Reshaping a minibinder against a Pleosporineae AA1-like protein

The surface this binder covered had two parts: a stretch of beta strands with an adjoining loop, and a second loop rich in proline and other nonpolar residues. It belonged to an AA1-like domain-containing protein from Pleosporineae, and the minibinder set against it was 77 residues long. Every complex here was modeled, and every binding outcome was a prediction drawn from those models, not a measurement.

Target sequence: MKFAIATLFAGVAAAAPTASPDVHGDPYETVTISNFSYAFPYKGNPQMNFYIHSQRVDNVHCAAVNFEVGGVYSCDDPSYTFRVLEETGHKLRLAHVLNGPSMVGDFFIRMYGPIPTALSQTGTSTADLDKEGTA

Starting binder sequence: MRIIIKAYKENGEIQSVSATIYNDDGSKFSEGNVPYVEPLTEEEAEEIVRMFLDYYPGAKAELEIYENGKVKSKKIQ

This is the structural model for those sequences.
Amino acid sequence: MKFAIATLFAGVAAAAPTASPDVHGDPYETVTISNFSYAFPYKGNPQMNFYIHSQRVDNVHCAAVNFEVGGVYSCDDPSYTFRVLEETGHKLRLAHVLNGPSMVGDFFIRMYGPIPTALSQTGTSTADLDKEGTA
Amino acid sequence: MRIIIKAYKENGEIQSVSATIYNDDGSKFSEGNVPYVEPLTEEEAEEIVRMFLDYYPGAKAELEIYENGKVKSKKIQ
Repeated sequence: MKFAIATLFAGVAAAAPTASPDVHGDPYETVTISNFSYAFPYKGNPQMNFYIHSQRVDNVHCAAVNFEVGGVYSCDDPSYTFRVLEETGHKLRLAHVLNGPSMVGDFFIRMYGPIPTALSQTGTSTADLDKEGTA
Repeated sequence: MRIIIKAYKENGEIQSVSATIYNDDGSKFSEGNVPYVEPLTEEEAEEIVRMFLDYYPGAKAELEIYENGKVKSKKIQ
């Protein structure tokens, strides 16, 4: 996959790699969303969850129950937040704040399932957090 | 059309449900698996069976509940 190779760009002629590689000088982040699931159980609440991976984190879980369009929710790492842009959560905006401006990107999740109220992601969804903004 | 729904319990609560839908000729029509952020009760899993039967009129469905290797069969139709 392309994301593993993208880390090669960090190796070019950097001056002094000081103490922390916290990447505060990096203006954006490439995030992959995987294992997105949506369910709306009969007489229950809509729920969604997914995992994110980037140059900065590995396998961070994000979830929301009783979510609504326009709602903003935190991931298990609370420096990541997301806004639901469409009903199933298949369109969402992810935001990350790490010692700098909040950076955002929008994701479109391809989903499939045996009924419309039980959907799972096919493949993965990758986008850059390359614009200043909030979830 | 035949629908096999498997509900997986851990610590007394259903954590995920898988479904496989078979055509009359035995070939697979569709399948899916959904993990739940809020676990389900058995009653809620039975309501999922109803959702499938509503979406696929004329199908026959079977709910199987798994817990620690234990199988509990229920017939819905």

At the outset, the binder's third strand and the loop after it ran past the target's Ser37, Gln47, Asn49 and Ser120. Its first helix lay against the target's Tyr42 and the loop holding Pro114 and Ile115. Each step made replacements in the parent sequence, meaning the best binder up to that point, and was judged against it.

The first step, Ile21Tyr, was expected to hurt binding badly. The isoleucine, on the binder's second strand, had only grazed the target's Pro114, and with tyrosine there the binder could not be placed reliably. The larger ring may have lacked room.

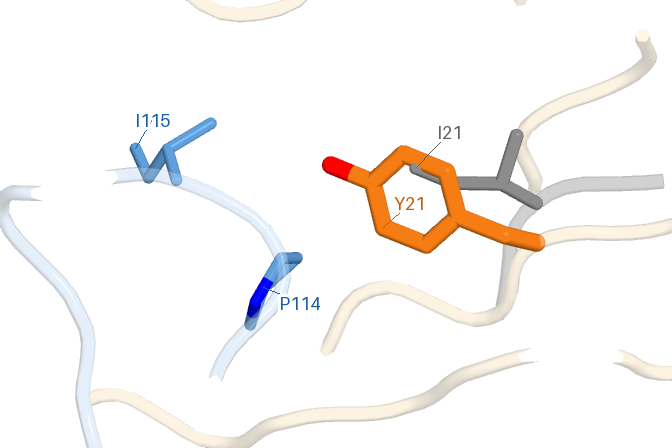
Ile21Tyr beside the target's Pro114 and Ile115, with the old side chain gray, the new one orange and target residues blue. Each close-up shows one of several predicted models, with close polar atoms joined by dashes; the text follows the consensus of the predictions, so the two can differ.

Met51Glu, in the binder's first helix, was expected to help. Methionine had rested against the target's Tyr42, Ile115 and Thr117, whereas glutamate formed a hydrogen bond to Thr117. A polar partner for that threonine apparently outweighed the lost nonpolar contacts, including one between binder Leu40 and target Pro41. This variant became the parent sequence.

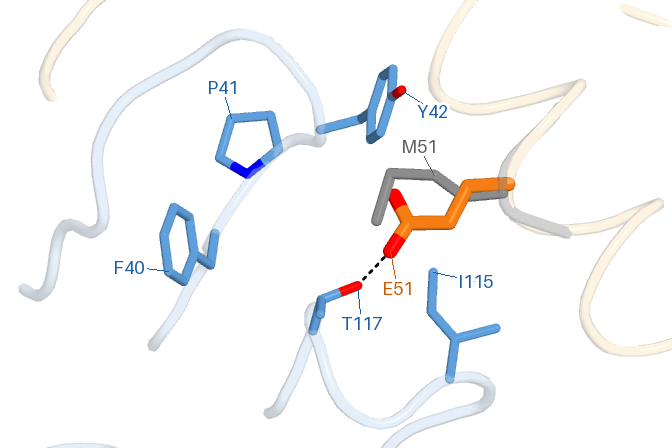
Met51Glu with the target's Phe40, Pro41, Tyr42, Ile115 and Thr117.

For Glu38Pro, the prediction was weaker binding. This loop glutamate had hydrogen bonded to the target's Asn45, bonded through its backbone to Gln47 and touched Val65. Proline held none of these steadily, and the binder shifted, losing third-strand contacts too. Proline's restricted backbone and missing amide hydrogen probably suited the loop poorly.

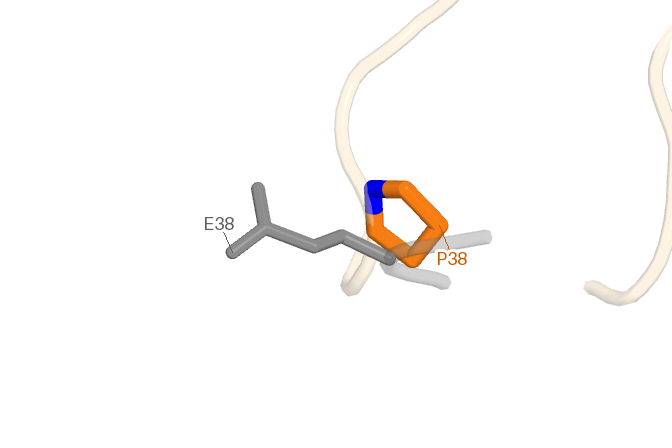
Glu38Pro, with the earlier binder laid onto the new pose and no target residue near enough to draw.

Glu31Lys was expected to hurt severely. The glutamate, on the binder's third strand, had merely brushed the target's Pro114, yet the lysine variant found no dependable position. So faint a contact did not explain the result.

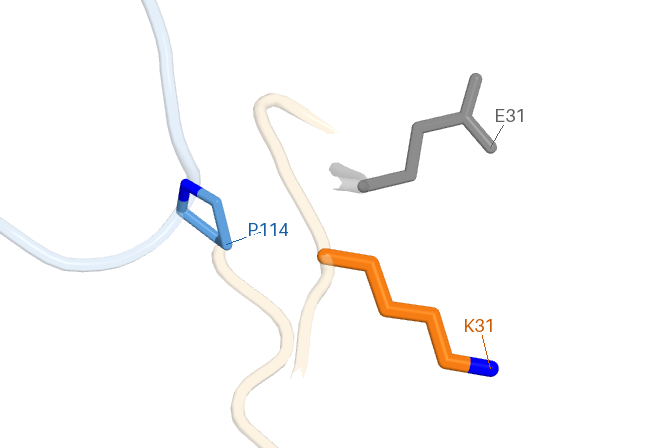
Glu31Lys near the target's Pro114.

Next came Tyr36Phe, which was expected to hurt. Both rings lay against the target's Ala39 and Gln47 from the binder's loop, so the contacts offered no explanation. The tyrosine hydroxyl seemed to matter without an evident target partner.

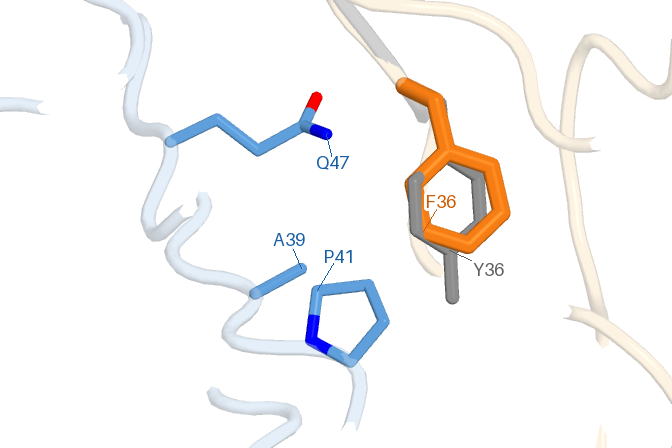
Tyr36Phe with the target's Ala39, Pro41 and Gln47.

Val37Thr+Tyr55Phe brought a large predicted loss. The binder's loop valine had made a backbone hydrogen bond to the target's Gln47 and nestled against Asn49, Ala63 and Val65, while its helix tyrosine had covered Ile115 and Pro116. The variant had no trustworthy pose. Threonine's hydroxyl may have been unwelcome in a largely nonpolar spot, but either replacement could have been responsible.

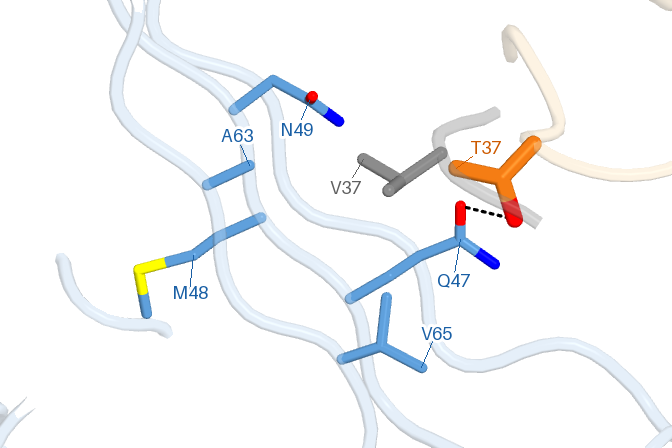
Val37Thr among the target's Gln47, Met48, Asn49, Ala63 and Val65.

Gly32Met+Phe52Tyr was expected to help. Glycine on the binder's third strand had scarcely reached the target's Pro114, but methionine spread over Gly113, Pro114, Ala118, Leu119 and Ser120. In the helix, tyrosine kept phenylalanine's contacts with the target's Pro114 and Ile115. Filling the space beside the glycine was a plausible benefit, though the two replacements were never separated. Binder Asn33 lost its backbone bond to target Ser120, while Leu40 regained its contact with target Pro41. Both replacements were carried forward.

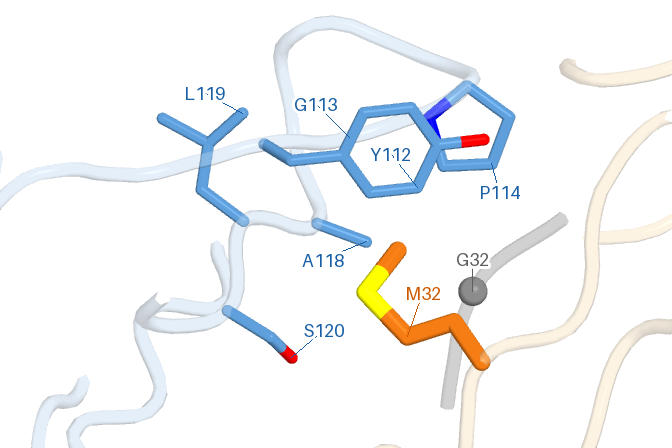
Gly32Met with the target's Tyr112, Gly113, Pro114, Ala118, Leu119 and Ser120.

Pro35Ser+Glu44Leu was expected to make little difference. On the third strand, proline had leaned on the target's Ser37, and serine made backbone and side-chain hydrogen bonds to both Ser37 and Asn49. In the helix, leucine settled against the target's Lys43, which glutamate had only skimmed. Binder Met32, however, lost touch with target Gly113 and Ser120. New hydrogen bonds may do little more than replace bonds to water, and the parent sequence stayed.

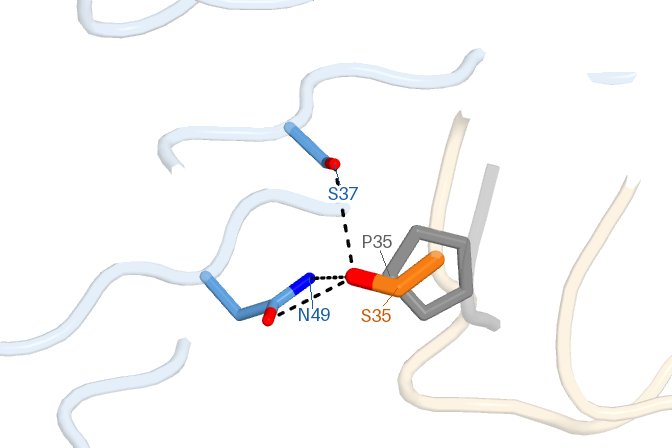
Pro35Ser beside the target's Ser37 and Asn49.

With Glu38Met+Tyr56Trp, predicted binding fell sharply, and no reliable complex emerged. Methionine could not reproduce the glutamate's side-chain bond to the target's Asn45. Tryptophan lacked the hydroxyl with which Tyr56, in the loop after the binder's helix, had presumably bonded to the backbone of target Pro114. Either loss could have mattered.

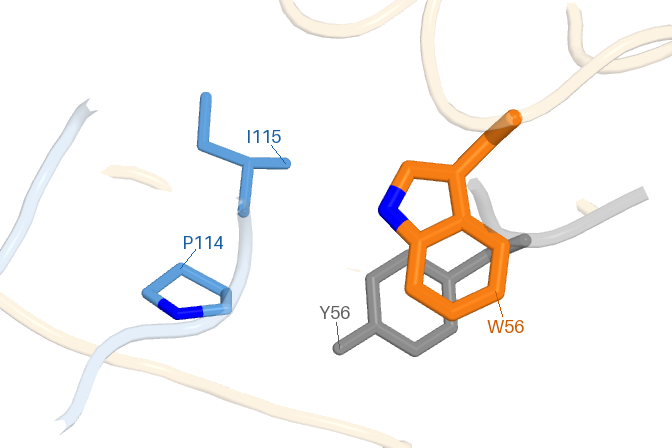
Tyr56Trp next to the target's Pro114 and Ile115.

Ala19His was expected to help. Alanine on the binder's second strand had made no lasting target contact, and histidine only just reached the target's Ile115 and Ala118. Elsewhere, binder Ile21 came to rest on target Pro114, and binder Glu44 on target Pro41. The benefit may therefore have been indirect, through a better seating of the binder. His19 joined the parent sequence.

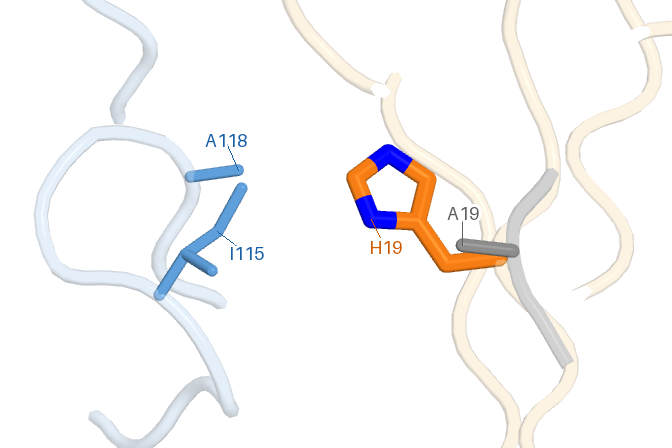
Ala19His near the target's Ile115 and Ala118.

Tyr36Lys+Val37Thr was expected to hurt a great deal, and the binder's placement became uncertain. The pair removed the ring lying on the target's Ala39 and Gln47 and put a hydroxyl near Ala63 and Val65. Both variants carrying Thr37 had now fared very poorly, which cast suspicion on it, but it was never tried alone.

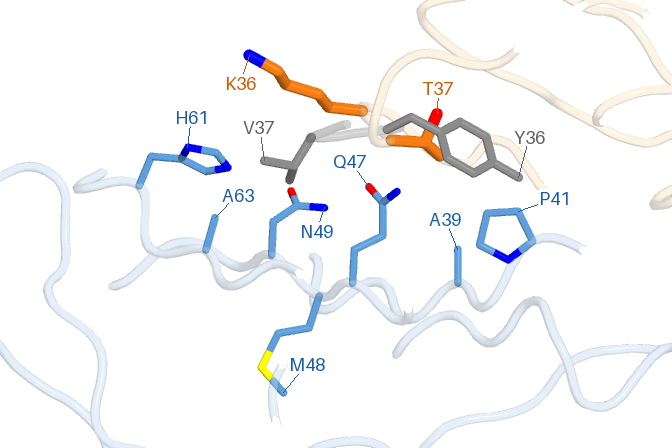
Tyr36Lys+Val37Thr laid onto the earlier pose, with the target's Ala39, Pro41, Gln47, Met48, Asn49, His61 and Ala63.

Ile21Leu+Val34Phe+Glu44Gln improved predicted binding. Leucine kept isoleucine's contact with the target's Pro114. On the third strand, where valine had hardly met the target, phenylalanine reached Ser37, Ala118, Leu119 and Ser120. Glutamine traded glutamate's contact with target Pro41 for a hydrogen bond to the backbone of Tyr42. Binder Pro35 also gained a backbone bond to target Asn49, and Met32 moved toward target Tyr112, leaving Ala118 to the new ring. Fuller packing and added bonds could both have contributed, and all three replacements were kept.

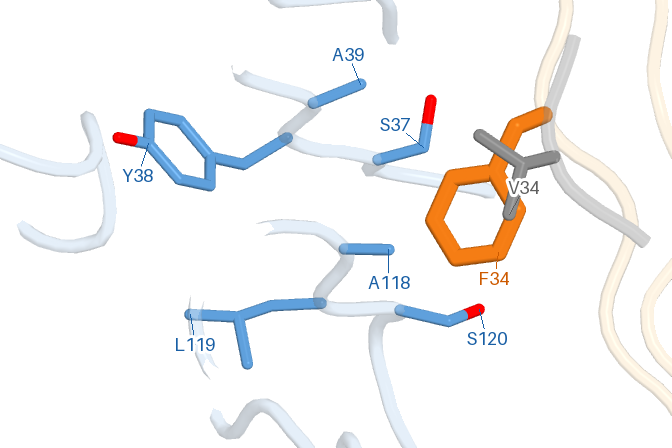
Val34Phe among the target's Ser37, Tyr38, Ala39, Ala118, Leu119 and Ser120.

Met32Glu+Glu47Gln left the binding prediction about level. At binder position 32, glutamate exchanged methionine's contacts with the target's Tyr112, Pro114 and Ser120 for a hydrogen bond to Ser120. The new helix glutamine lay against target Tyr42 just as glutamate had. The bond may have offset the lost packing, and the parent sequence was retained.

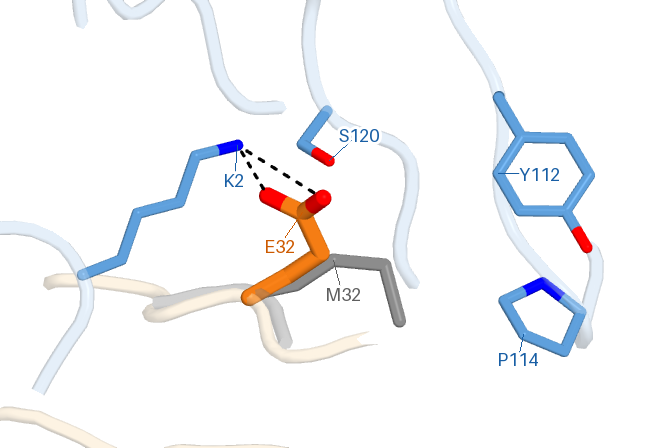
Met32Glu with the target's Lys2, Tyr112, Pro114 and Ser120.

Tyr36Val+Tyr55Trp was expected to do substantial harm. Valine gave up the loop tyrosine's contact with the target's Ala39 and only grazed Gln47, while tryptophan still covered Ile115 and Pro116. Losing the loop ring fitted the other results at binder position 36, although the bulkier tryptophan could have shared the blame.

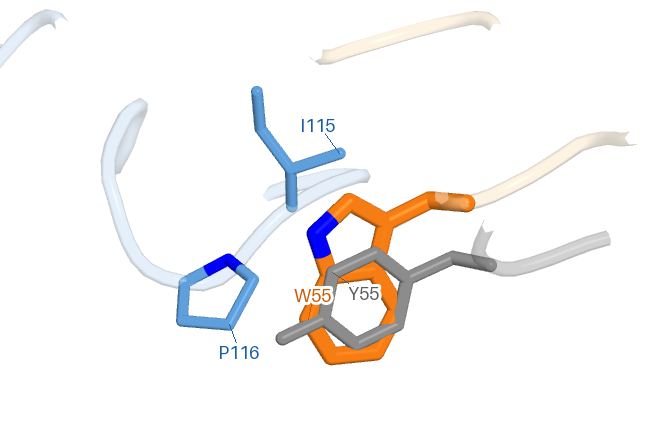
Tyr55Trp against the target's Ile115 and Pro116.

Glu38His, too, was expected to hurt badly. Histidine preserved the backbone bond to the target's Gln47 and the contact with Val65, but lost the hydrogen bond to Asn45. Binder Pro35 also came away from target Asn49. Together with the proline and methionine variants, this suggested that the glutamate side chain itself mattered, perhaps through its bond to Asn45.

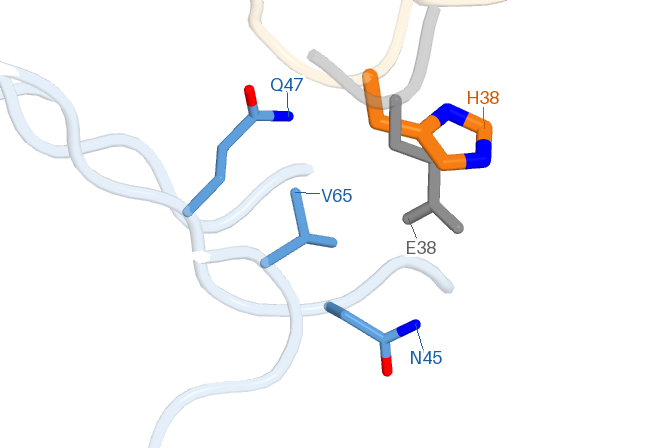
Glu38His beside the target's Asn45, Gln47 and Val65.

Asn33Thr+Gln44Ile lowered predicted binding. The third-strand asparagine had lightly touched the target's Ser37, and threonine made no consistent contact. Isoleucine lay against the target's Pro41, Lys43 and Gly44 but could not make glutamine's bond to the Tyr42 backbone. Binder Pro35 again lost target Asn49. The missing bonds may have outweighed the added packing, though neither replacement was tested separately.

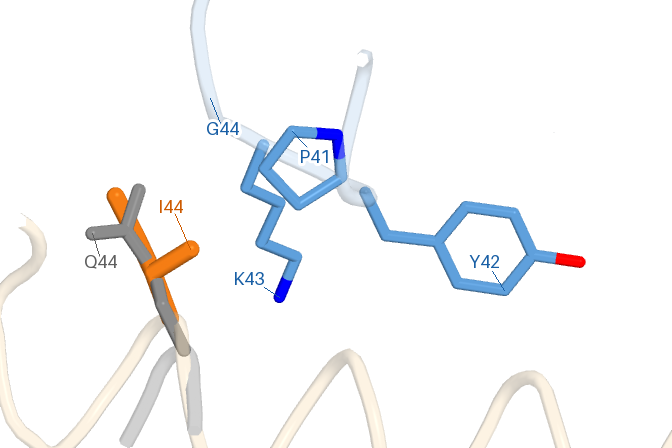
Gln44Ile with the target's Pro41, Tyr42, Lys43 and Gly44.

The best design overall was the one from the twelfth step, carrying Ala19His+Ile21Leu+Gly32Met+Val34Phe+Glu44Gln+Met51Glu+Phe52Tyr. It was predicted to bind far better than the starting sequence, with a confidently modeled interface.

Final binder sequence: MRIIIKAYKENGEIQSVSHTLYNDDGSKFSEMNFPYVEPLTEEQAEEIVREYLDYYPGAKAELEIYENGKVKSKKIQ

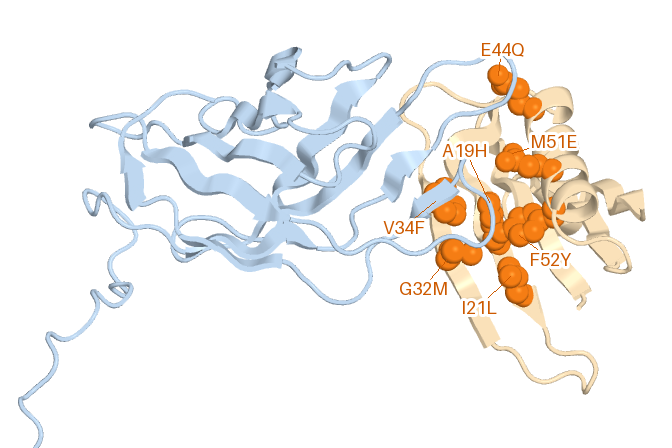
The whole final complex, with the target pale blue, the binder pale orange and side chains that differed from the start as orange spheres.

Along the target's strands, the predictions favored keeping the binder's Tyr36, Val37 and Glu38: a tyrosine over target Ala39, a compact nonpolar side chain by Val65, and a carboxylate reaching Asn45, with backbone bonds to Gln47. Beside them, they favored substantial side chains at binder positions 32 and 34, with methionine and phenylalanine covering the target from Tyr112 to Ser120. Both arrived with other replacements, and glutamate appeared tolerable at 32.

Around the target's Pro114, Ile115 and Pro116, the favored design placed Leu21, the rings of Tyr52, Tyr55 and Tyr56, and His19 at the margin. Polar helix residues were favored where they had partners, Glu51 for target Thr117 and, less certainly, Gln44 for the backbone of target Tyr42. The predictions argued against tyrosine at binder position 21, lysine at 31, phenylalanine at 36, and proline or histidine at 38. Threonine at 37 and tryptophan at 55 or 56 also looked best avoided, although those were seen only in combination.